# A minibinder against a dienelactone hydrolase domain-containing protein

The starting design was a helical minibinder of 69 residues, set against loops, a strand and a short helix of its target, a dienelactone hydrolase domain-containing protein.

Target sequence: MKRRTFLVKTAEYVAGMAAMATLPSLVAEEFARAAQIPSDVRRLHTERLALDTDWGQLDCYLARPDDTAPHPGVLVLHDKLGLTPHFEEVTRRLALDGFAALAPDYASRFGGTPTERGPALETVEMESRSNMLADTRSALGWLKSNGVSNGKIGAIGFGLGATAIDDLVTNGTDLDGAVIFYGHPPSITDAGAFRTPLLLNLAGKDQFVDPEIPAFVDLVRKTGLKAEIFTYENTERGFDDDSDGAHYSAGAAKLAWSRTIEFIKVNLQVS

Starting binder sequence: MMERIRRLFEGVTDPEDRRIVEEILRLAREFIERGNERVLRRIGRGAQRVLKDYELFMALLRLLKEAME

The predicted pose of the binder on its target:
């Protein structure tokens, strides 16, 4: 009798990151050499799309390698403040790693995400969970059927976007992999039928999600679900967002992104 | 309800913006009277363009939400 073995690990914040903040000139020189891109690196194609749906047009941000080849597809599912410049950058970062990335704007039914925080929060709050699920399905369908994706599709969801992943993968859609940043785990009721590999990047200080994690860990251990769980000590929700100075943690953001890209490459590029 | 919505736009004086306001009010009436939720995107987009005071924009959203309920 074979048992699936899953290791649940708490990721500690990389201790060396604090030391680098005191040497700006050395940090700048190091990043400049590491960021130098060979002249043959392909540029990105980016595009703002308006997808036709049953209710109207769904605004999406597309980023992909600037070529005609199909690539593994990834949905980028934003948090409560909407499709901000940060999530557009997340979408572009995926494209730099060889993915066709698509970010739907859940505020689309009410005109799209405003540029100011208060209006953005209020506009996104107008959207219902069932409408979010419908929009996620529309974006997924577009990504599958427009020659952009090679047929492998994953998703990355942030906070509210984790709820979108939950609704998607627990209501009849399998993904090749799903990554959750500081959001609740999916509400899995039939582990034997669940097919989506999961990576959770949890904030160490997240009173909204922390109570759900012990039960989810027990479920994974009991059933052998494919799930990896990392907690980033001394971080809060939004730790990956460099436009959020109060919550951004450069070390945790870098580590979580590295784990995310590794996870997505393993799960989406194996056909 | 239409009068409450109309008052949110009373401060908009630019002639080109007034054309957008008239379209918004036409669409808002269609939504309120016929329940056509498809026009909400155009209302929101137009309002983002002409309502520079974000509190007026948020008040519009609250009125639309009230009409949806």
């Amino acid at each position: 009798m074979k048992r699936r073995t899953f290791l649940v690990k708490t990721a500690e914040y990389v201790a060396g990151m604090a030391a680098m903040a005191t040497l700006p000139s050395l940090v700048a020189e190091e990043f400049a050499r590491a960021a130098q891109i060979p002249s043959d690196v392909r540029r990105l194609h980016t595009e703002r799309l308006a997808l036709d749906t049953d209710w109207g047009q769904l605004d999406c941000y597309l980023a992909r390698p600037d070529d005609t080849a199909p690539h593994p597809g990834v949905l980028v599912l934003h948090d409560k403040l909407g499709l901000t410049p940060h999530f557009e950058e997340v979408t572009r970062r995926l494209a730099l790693d060889g993915f066709a990335a698509l970010a739907p704007d859940y505020a689309s039914r009410f005109g799209g995400t405003p540029t100011e925080r208060g209006p953005a929060l209020e506009t996104v709050e107008m959207e219902s969970r069932s409408n979010m699920l419908a929009d996620t399905r529309s974006a997924l369908g577009w990504l599958k059927s427009n020659g952009v994706s090679n047929g492998k599709i994953g998703a990355i969801g942030f906070g509210l976007g984790a709820t979108a992943i939950d609704d998607l993968v627990t209501n009849g859609t399998d993904l090749d992999g799903a990554v959750i940043f500081y959001g609740h785990p999916p509400s899995i009721t039939d582990a034997g039928a669940f097919r989506t590999p999961l990576l959770l990047n949890l904030a160490g200080k997240d009173q909204f999600v922390d109570p759900e994690i012990p039960a989810f860990v027990d479920l994974v251990r009991k059933t052998g679900l494919k799930a990896e769980i990392f907690t980033y000590e001394n971080t809060e929700r939004g730790f990956d967002d460099d436009s959020d100075g109060a919550h951004y943690s450069a070390g945790a953001a870098k580590l979580a992104w590295s784990r995310t890209i590794e996870f997505i490459k393993v799960n989406l590029q194996v056909s | 309800m239409m009068e409450r919505i109309r008052r949110l736009f009373e401060g908009v004086t630019d002639p080109e913006d007034r054309r957008i306001v008239e379209e918004i009010l036409r669409l808002a009436r269609e939504f309120i009277e016929r329940g056509n939720e498809r026009v909400l995107r155009r209302i929101g987009r137009g309002a983002q363009r002409v309502l520079k005071d974000y509190e007026l924009f948020m008040a519009l959203l609250r009125l639309l939400k009230e009409a949806m309920e």

On the binder's third helix, Arg38 lay against target Trp55, Leu40 rested on target Phe110, and Arg41 and Arg45 formed salt bridges with target Asp59. These arginines and binder Gln48 also hydrogen-bonded to the target's backbone. On the fourth helix, Tyr54, Phe57 and Met58 gathered around target Pro119, while Leu61 and Arg62 met target Glu122. Farther along, binder Lys65 and Met68 reached target Met126 and Phe110, respectively.

All structures and effects described here came from computation, not experiment. Each variant was made from the best design so far, called the baseline, and compared with it.

## Q48R

Under Q48R, predicted affinity for the target fell sharply. Binder Gln48 had hydrogen-bonded to the backbone of target Gly112 and leaned on target Pro114. The variant could not be placed reliably, leaving the arginine's contacts unknown, and the change was dropped.

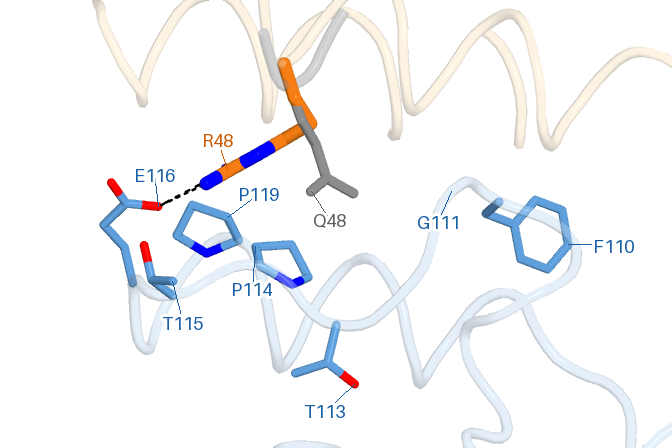
Q48R near target Gly111, Thr113 and Pro114, with the old side chain gray, the new one orange and target residues blue. These views use one predicted model apiece and draw its polar contacts as dashes; some don't hold up in repeat predictions, and the text doesn't count them.

## Q48M

With Q48M, modelled binding suffered badly. Methionine touched target Gly111 and Pro114 but lacked the hydrogen bond to Gly112, and binder Lys65 left target Met126. Nonpolar contact alone seemed a poor substitute for glutamine's amide, so the baseline stood.

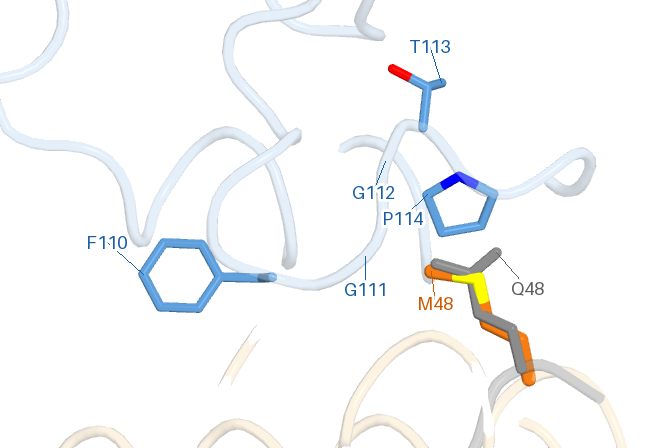
Q48M beside target Gly111, Gly112 and Pro114.

## L40F

As a result of L40F, much predicted affinity was lost. Binder Leu40 had rested on target Phe110, whereas the variant had no dependable placement. The larger, stiffer ring may have crowded this spot. Leucine stayed.

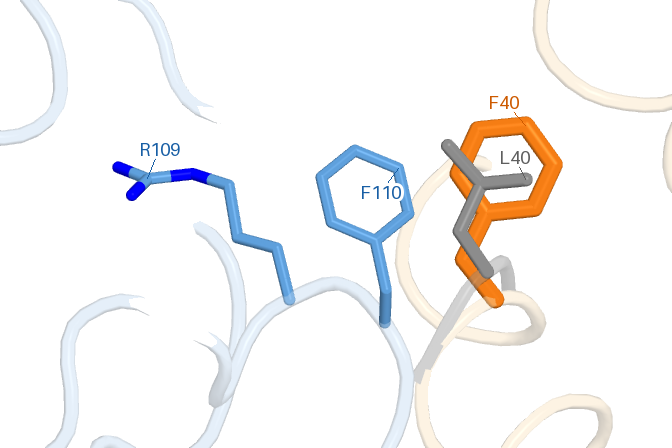
L40F beside target Arg109 and Phe110.

## M68R

The sequence containing M68R was predicted to bind more loosely and was set aside. Binder Met68 had lain against target Phe110; arginine instead hydrogen-bonded to the backbone of target Met126. That bond apparently did not repay the lost nonpolar contact.

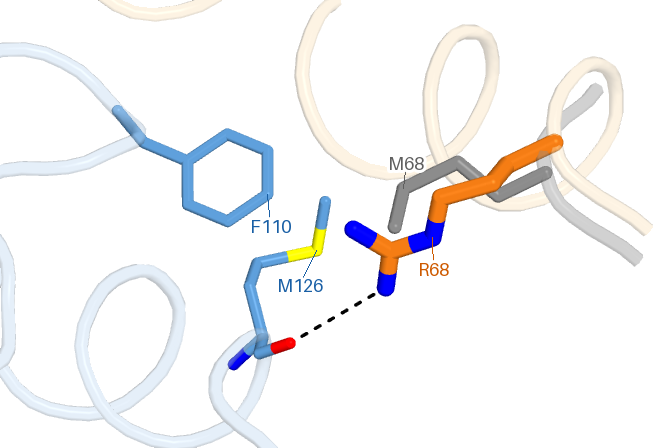
M68R with target Phe110 and Met126.

## L27D and Q48R

With L27D and Q48R, the binder was expected to bind far less avidly. Binder Arg48 kept glutamine's contacts and added packing and a backbone hydrogen bond at target Gly111, while binder position 27 had no lasting target contact before or after. These contacts did not explain the loss. Aspartate may have unsettled the binder's second helix, but Q48R had also fared poorly alone. Neither change was kept.

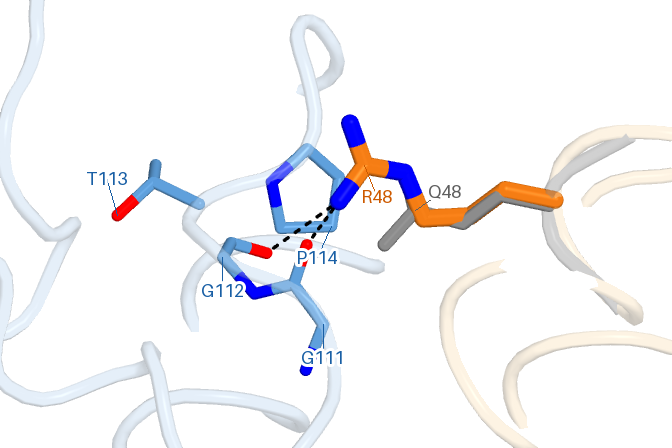
Q48R near target Gly111, Gly112 and Pro114, with the old binder laid onto the new pose.

## G44Y

Under G44Y, computed affinity dropped steeply. Binder Gly44 had only grazed target Phe110 and Gly111, and no trustworthy arrangement emerged with tyrosine. Glycine, which was retained, probably let the helix approach the loop more closely than a bulky ring allowed.

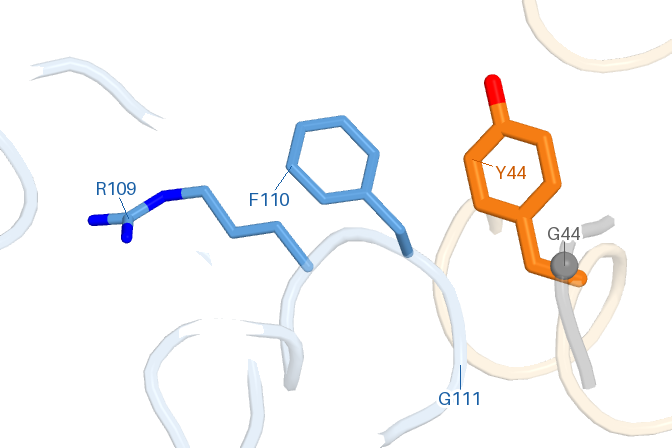
G44Y with target Arg109, Phe110 and Gly111.

## L40V and L64F

For L40V with L64F, predicted binding suffered greatly, and both were discarded. The shorter Val40 merely brushed target Arg109 and Phe110, giving up leucine's packing. Binder position 64 traded a faint touch on target Met126 for one on Phe110. Binder Met58 also left target Gly118 and Pro119, and binder Arg62 lost its salt bridge. The changes' separate effects were unknown.

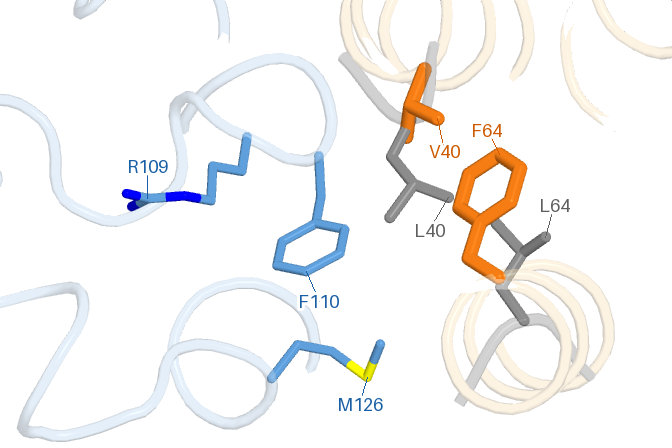
L40V and L64F with target Arg109, Phe110 and Met126.

## M58I

As a result of M58I, predicted affinity was gained, and the variant became the baseline. Methionine had touched target Gly118, Pro119 and Glu122, whereas isoleucine met only Glu122. The contacts did not account for the gain, although a less flexible side chain may cost less to immobilize.

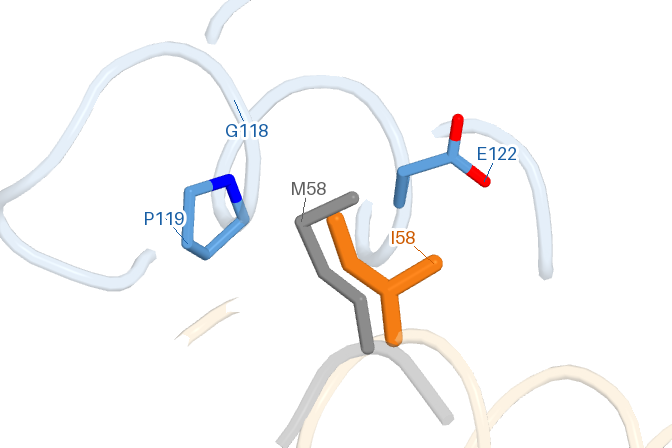
M58I beside target Gly118, Pro119 and Glu122.

## R41M

The sequence containing R41M bound far more loosely in the model. Methionine preserved the main-chain hydrogen bond with target Arg109 and lay against target Gln57 and Ser108. It lost the salt bridge to target Asp59 and the hydrogen bond to the Gln57 backbone, which probably explained the decline. Arginine stayed.

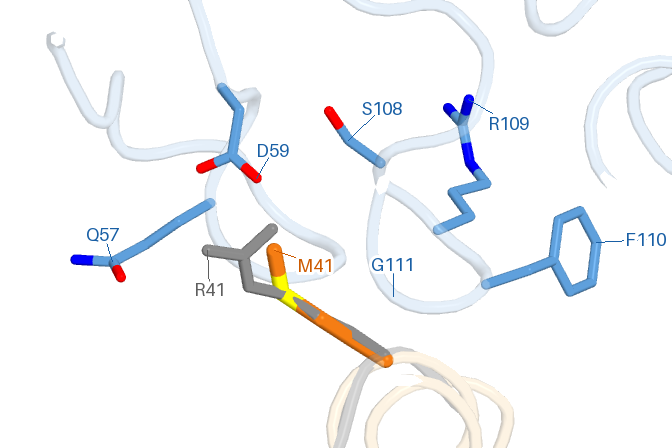
R41M among target Gln57, Asp59, Ser108 and Arg109.

## R45E and I58L

With R45E and I58L, the binder was predicted to hold the target much less avidly, and neither was adopted. Binder Glu45 still touched target Gly111 but could not pair with Asp59; leucine, like isoleucine, met target Glu122. Binder Arg41, Leu61 and Arg62 also shed contacts. Charge reversal was a plausible cause, though it was never tested alone.

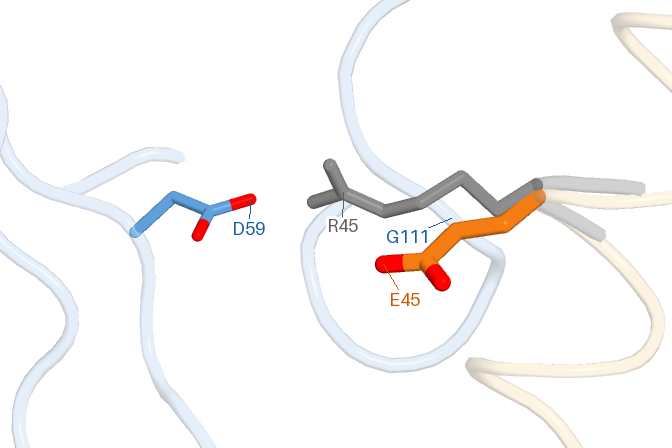
R45E with target Asp59 and Gly111.

## R62G

Under R62G, predicted affinity held roughly steady. Binder Arg62 had formed a salt bridge with target Glu122, and glycine made no persistent contact. The bridge apparently contributed little, as is common when water competes for both charges. The baseline kept arginine.

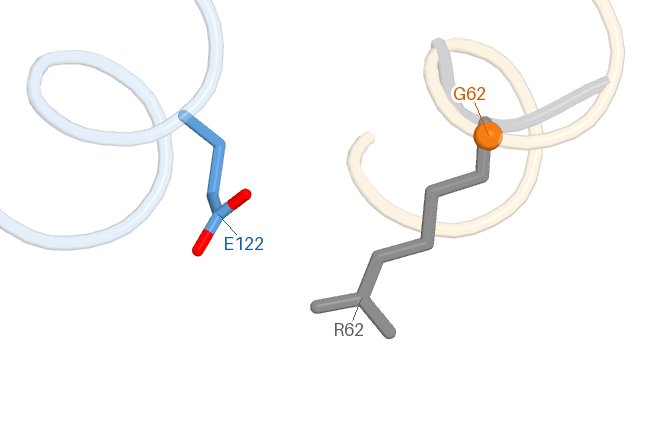
R62G opposite target Glu122.

## Q48S and I58E

For Q48S with I58E, modelled binding deteriorated severely. Binder Gln48 had engaged target Gly112 and Pro114, and binder Ile58 target Glu122, but the variant's placement was uncertain. Serine may have been too short, glutamate may have been repelled by Glu122, or both. The pair was dropped.

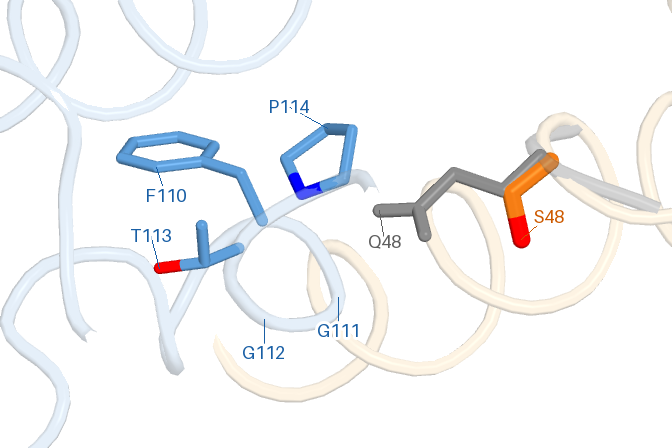
Q48S near target Gly112 and Pro114, with the variant laid onto the earlier design's pose.

## R41L

As a result of R41L, a great deal of computed affinity was lost. Leucine retained only the main-chain bond with target Arg109, abandoning target Gln57 and Asp59. Binder Gln48 gained a hydrogen bond to the backbone of target Gly111, evidently without compensating. As with methionine, the result suggested a need for arginine's charge and hydrogen bonding, and the baseline stood.

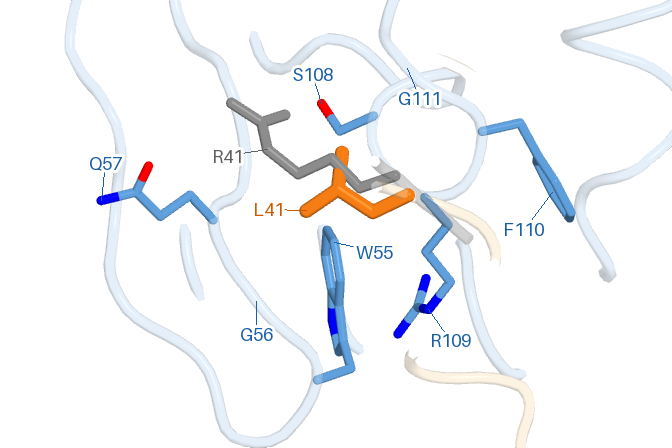
R41L among target Gln57, Ser108 and Arg109.

## Q48N

The sequence containing Q48N was predicted to bind much more loosely. Asparagine offered the same amide on a chain one carbon shorter, yet lost the bond to target Gly112 and scarcely reached Pro114. Length therefore seemed to matter alongside polarity, and glutamine remained.

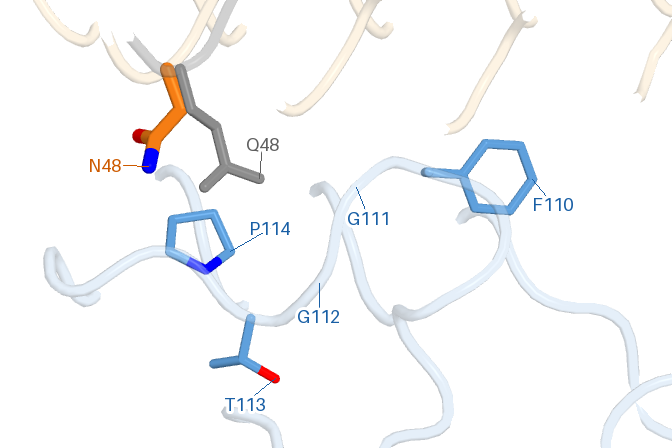
Q48N beside target Gly112 and Pro114.

## Y54E

With Y54E, the binder was expected to bind more avidly, and the change was carried forward. In the baseline, binder Tyr54 had hydrogen-bonded to target Glu116 and rested against it and Pro119. Glutamate kept the packing but replaced the bond with a close approach of like charges, while binder Ile58 gained contact with target Gly118. The contacts offered no clear explanation for the improvement.

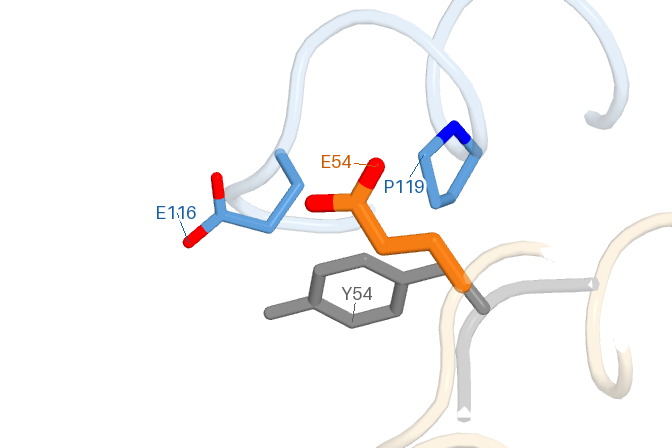
Y54E with target Glu116 and Pro119.

## E54P and L61M

Under E54P and L61M, predicted affinity went up, and both entered the baseline. Binder Pro54 stayed on target Pro119 without placing a negative charge beside Glu116. Binder Met61 kept leucine's contact with target Glu122 and exchanged Thr123 for Met126. Binder Gln48 added a hydrogen bond to the backbone of target Gly111, and binder Arg62 settled against target Glu122. Relieved repulsion or better packing could have helped, but neither change was isolated.

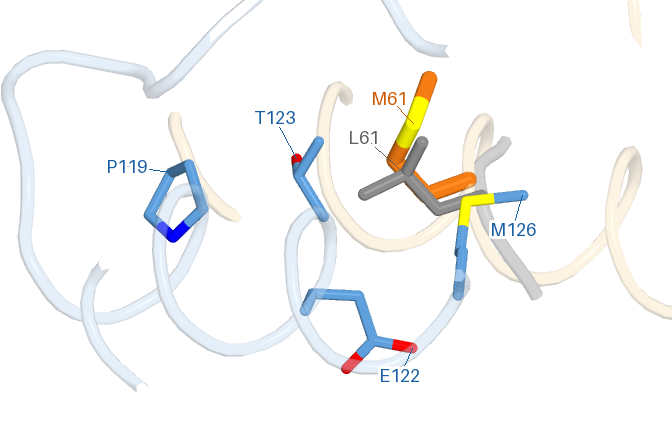
L61M among target Glu122, Thr123 and Met126.

## R38A and F57H

For R38A with F57H, predicted binding suffered heavily, and neither was kept. Alanine lost arginine's hydrogen bond to the backbone of target Asp54 and its contact with Trp55. Histidine, though more polar than phenylalanine, still met target Pro114 and Pro119, and binder Met61 gained target Thr123. The contacts pointed toward the missing arginine, but a cost from histidine could not be excluded.

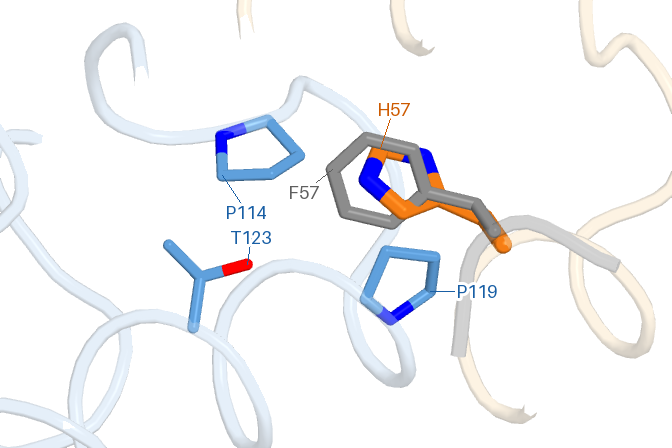
F57H with target Pro114, Pro119 and Thr123.

## The design with Y54P, M58I and L61M

The best design overall differed from the start by Y54P, M58I and L61M. Its predicted binding was far better, and its interface was modelled with confidence.

Final binder sequence: MMERIRRLFEGVTDPEDRRIVEEILRLAREFIERGNERVLRRIGRGAQRVLKDPELFIALMRLLKEAME

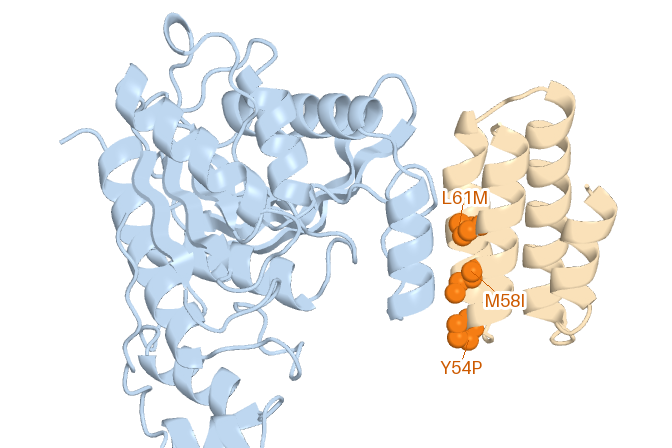
The final complex, with the target pale blue, the binder pale orange and the side chains changed from the start as orange spheres.

On the binder's third helix, the predictions favored precise polar contacts: Arg41 to reach target Asp59 and nearby backbone, and Gln48 to bond with the target's Gly111–Gly112 loop. Nonpolar replacements were costly at both positions, as were a shorter amide or an arginine at 48. Binder Arg38 and Arg45 also appeared worth preserving, though the evidence came from paired changes. Around target Phe110, the predictions preferred binder Leu40, Gly44 and Met68, and disfavored aromatic bulk at 40 or 44 and arginine at 68.

The fourth helix had more room for change. Against the target surface from Pro114 to Met126, the predictions favored a nonpolar set of binder Pro54, Phe57, Ile58 and Met61, of which only Ile58 showed its benefit in isolation. The salt bridge from binder Arg62 seemed dispensable. Overall, the modelled target preferred long polar side chains at its Asp59 and loop backbone, clearance beside Phe110, and nonpolar packing along its prolines and short helix.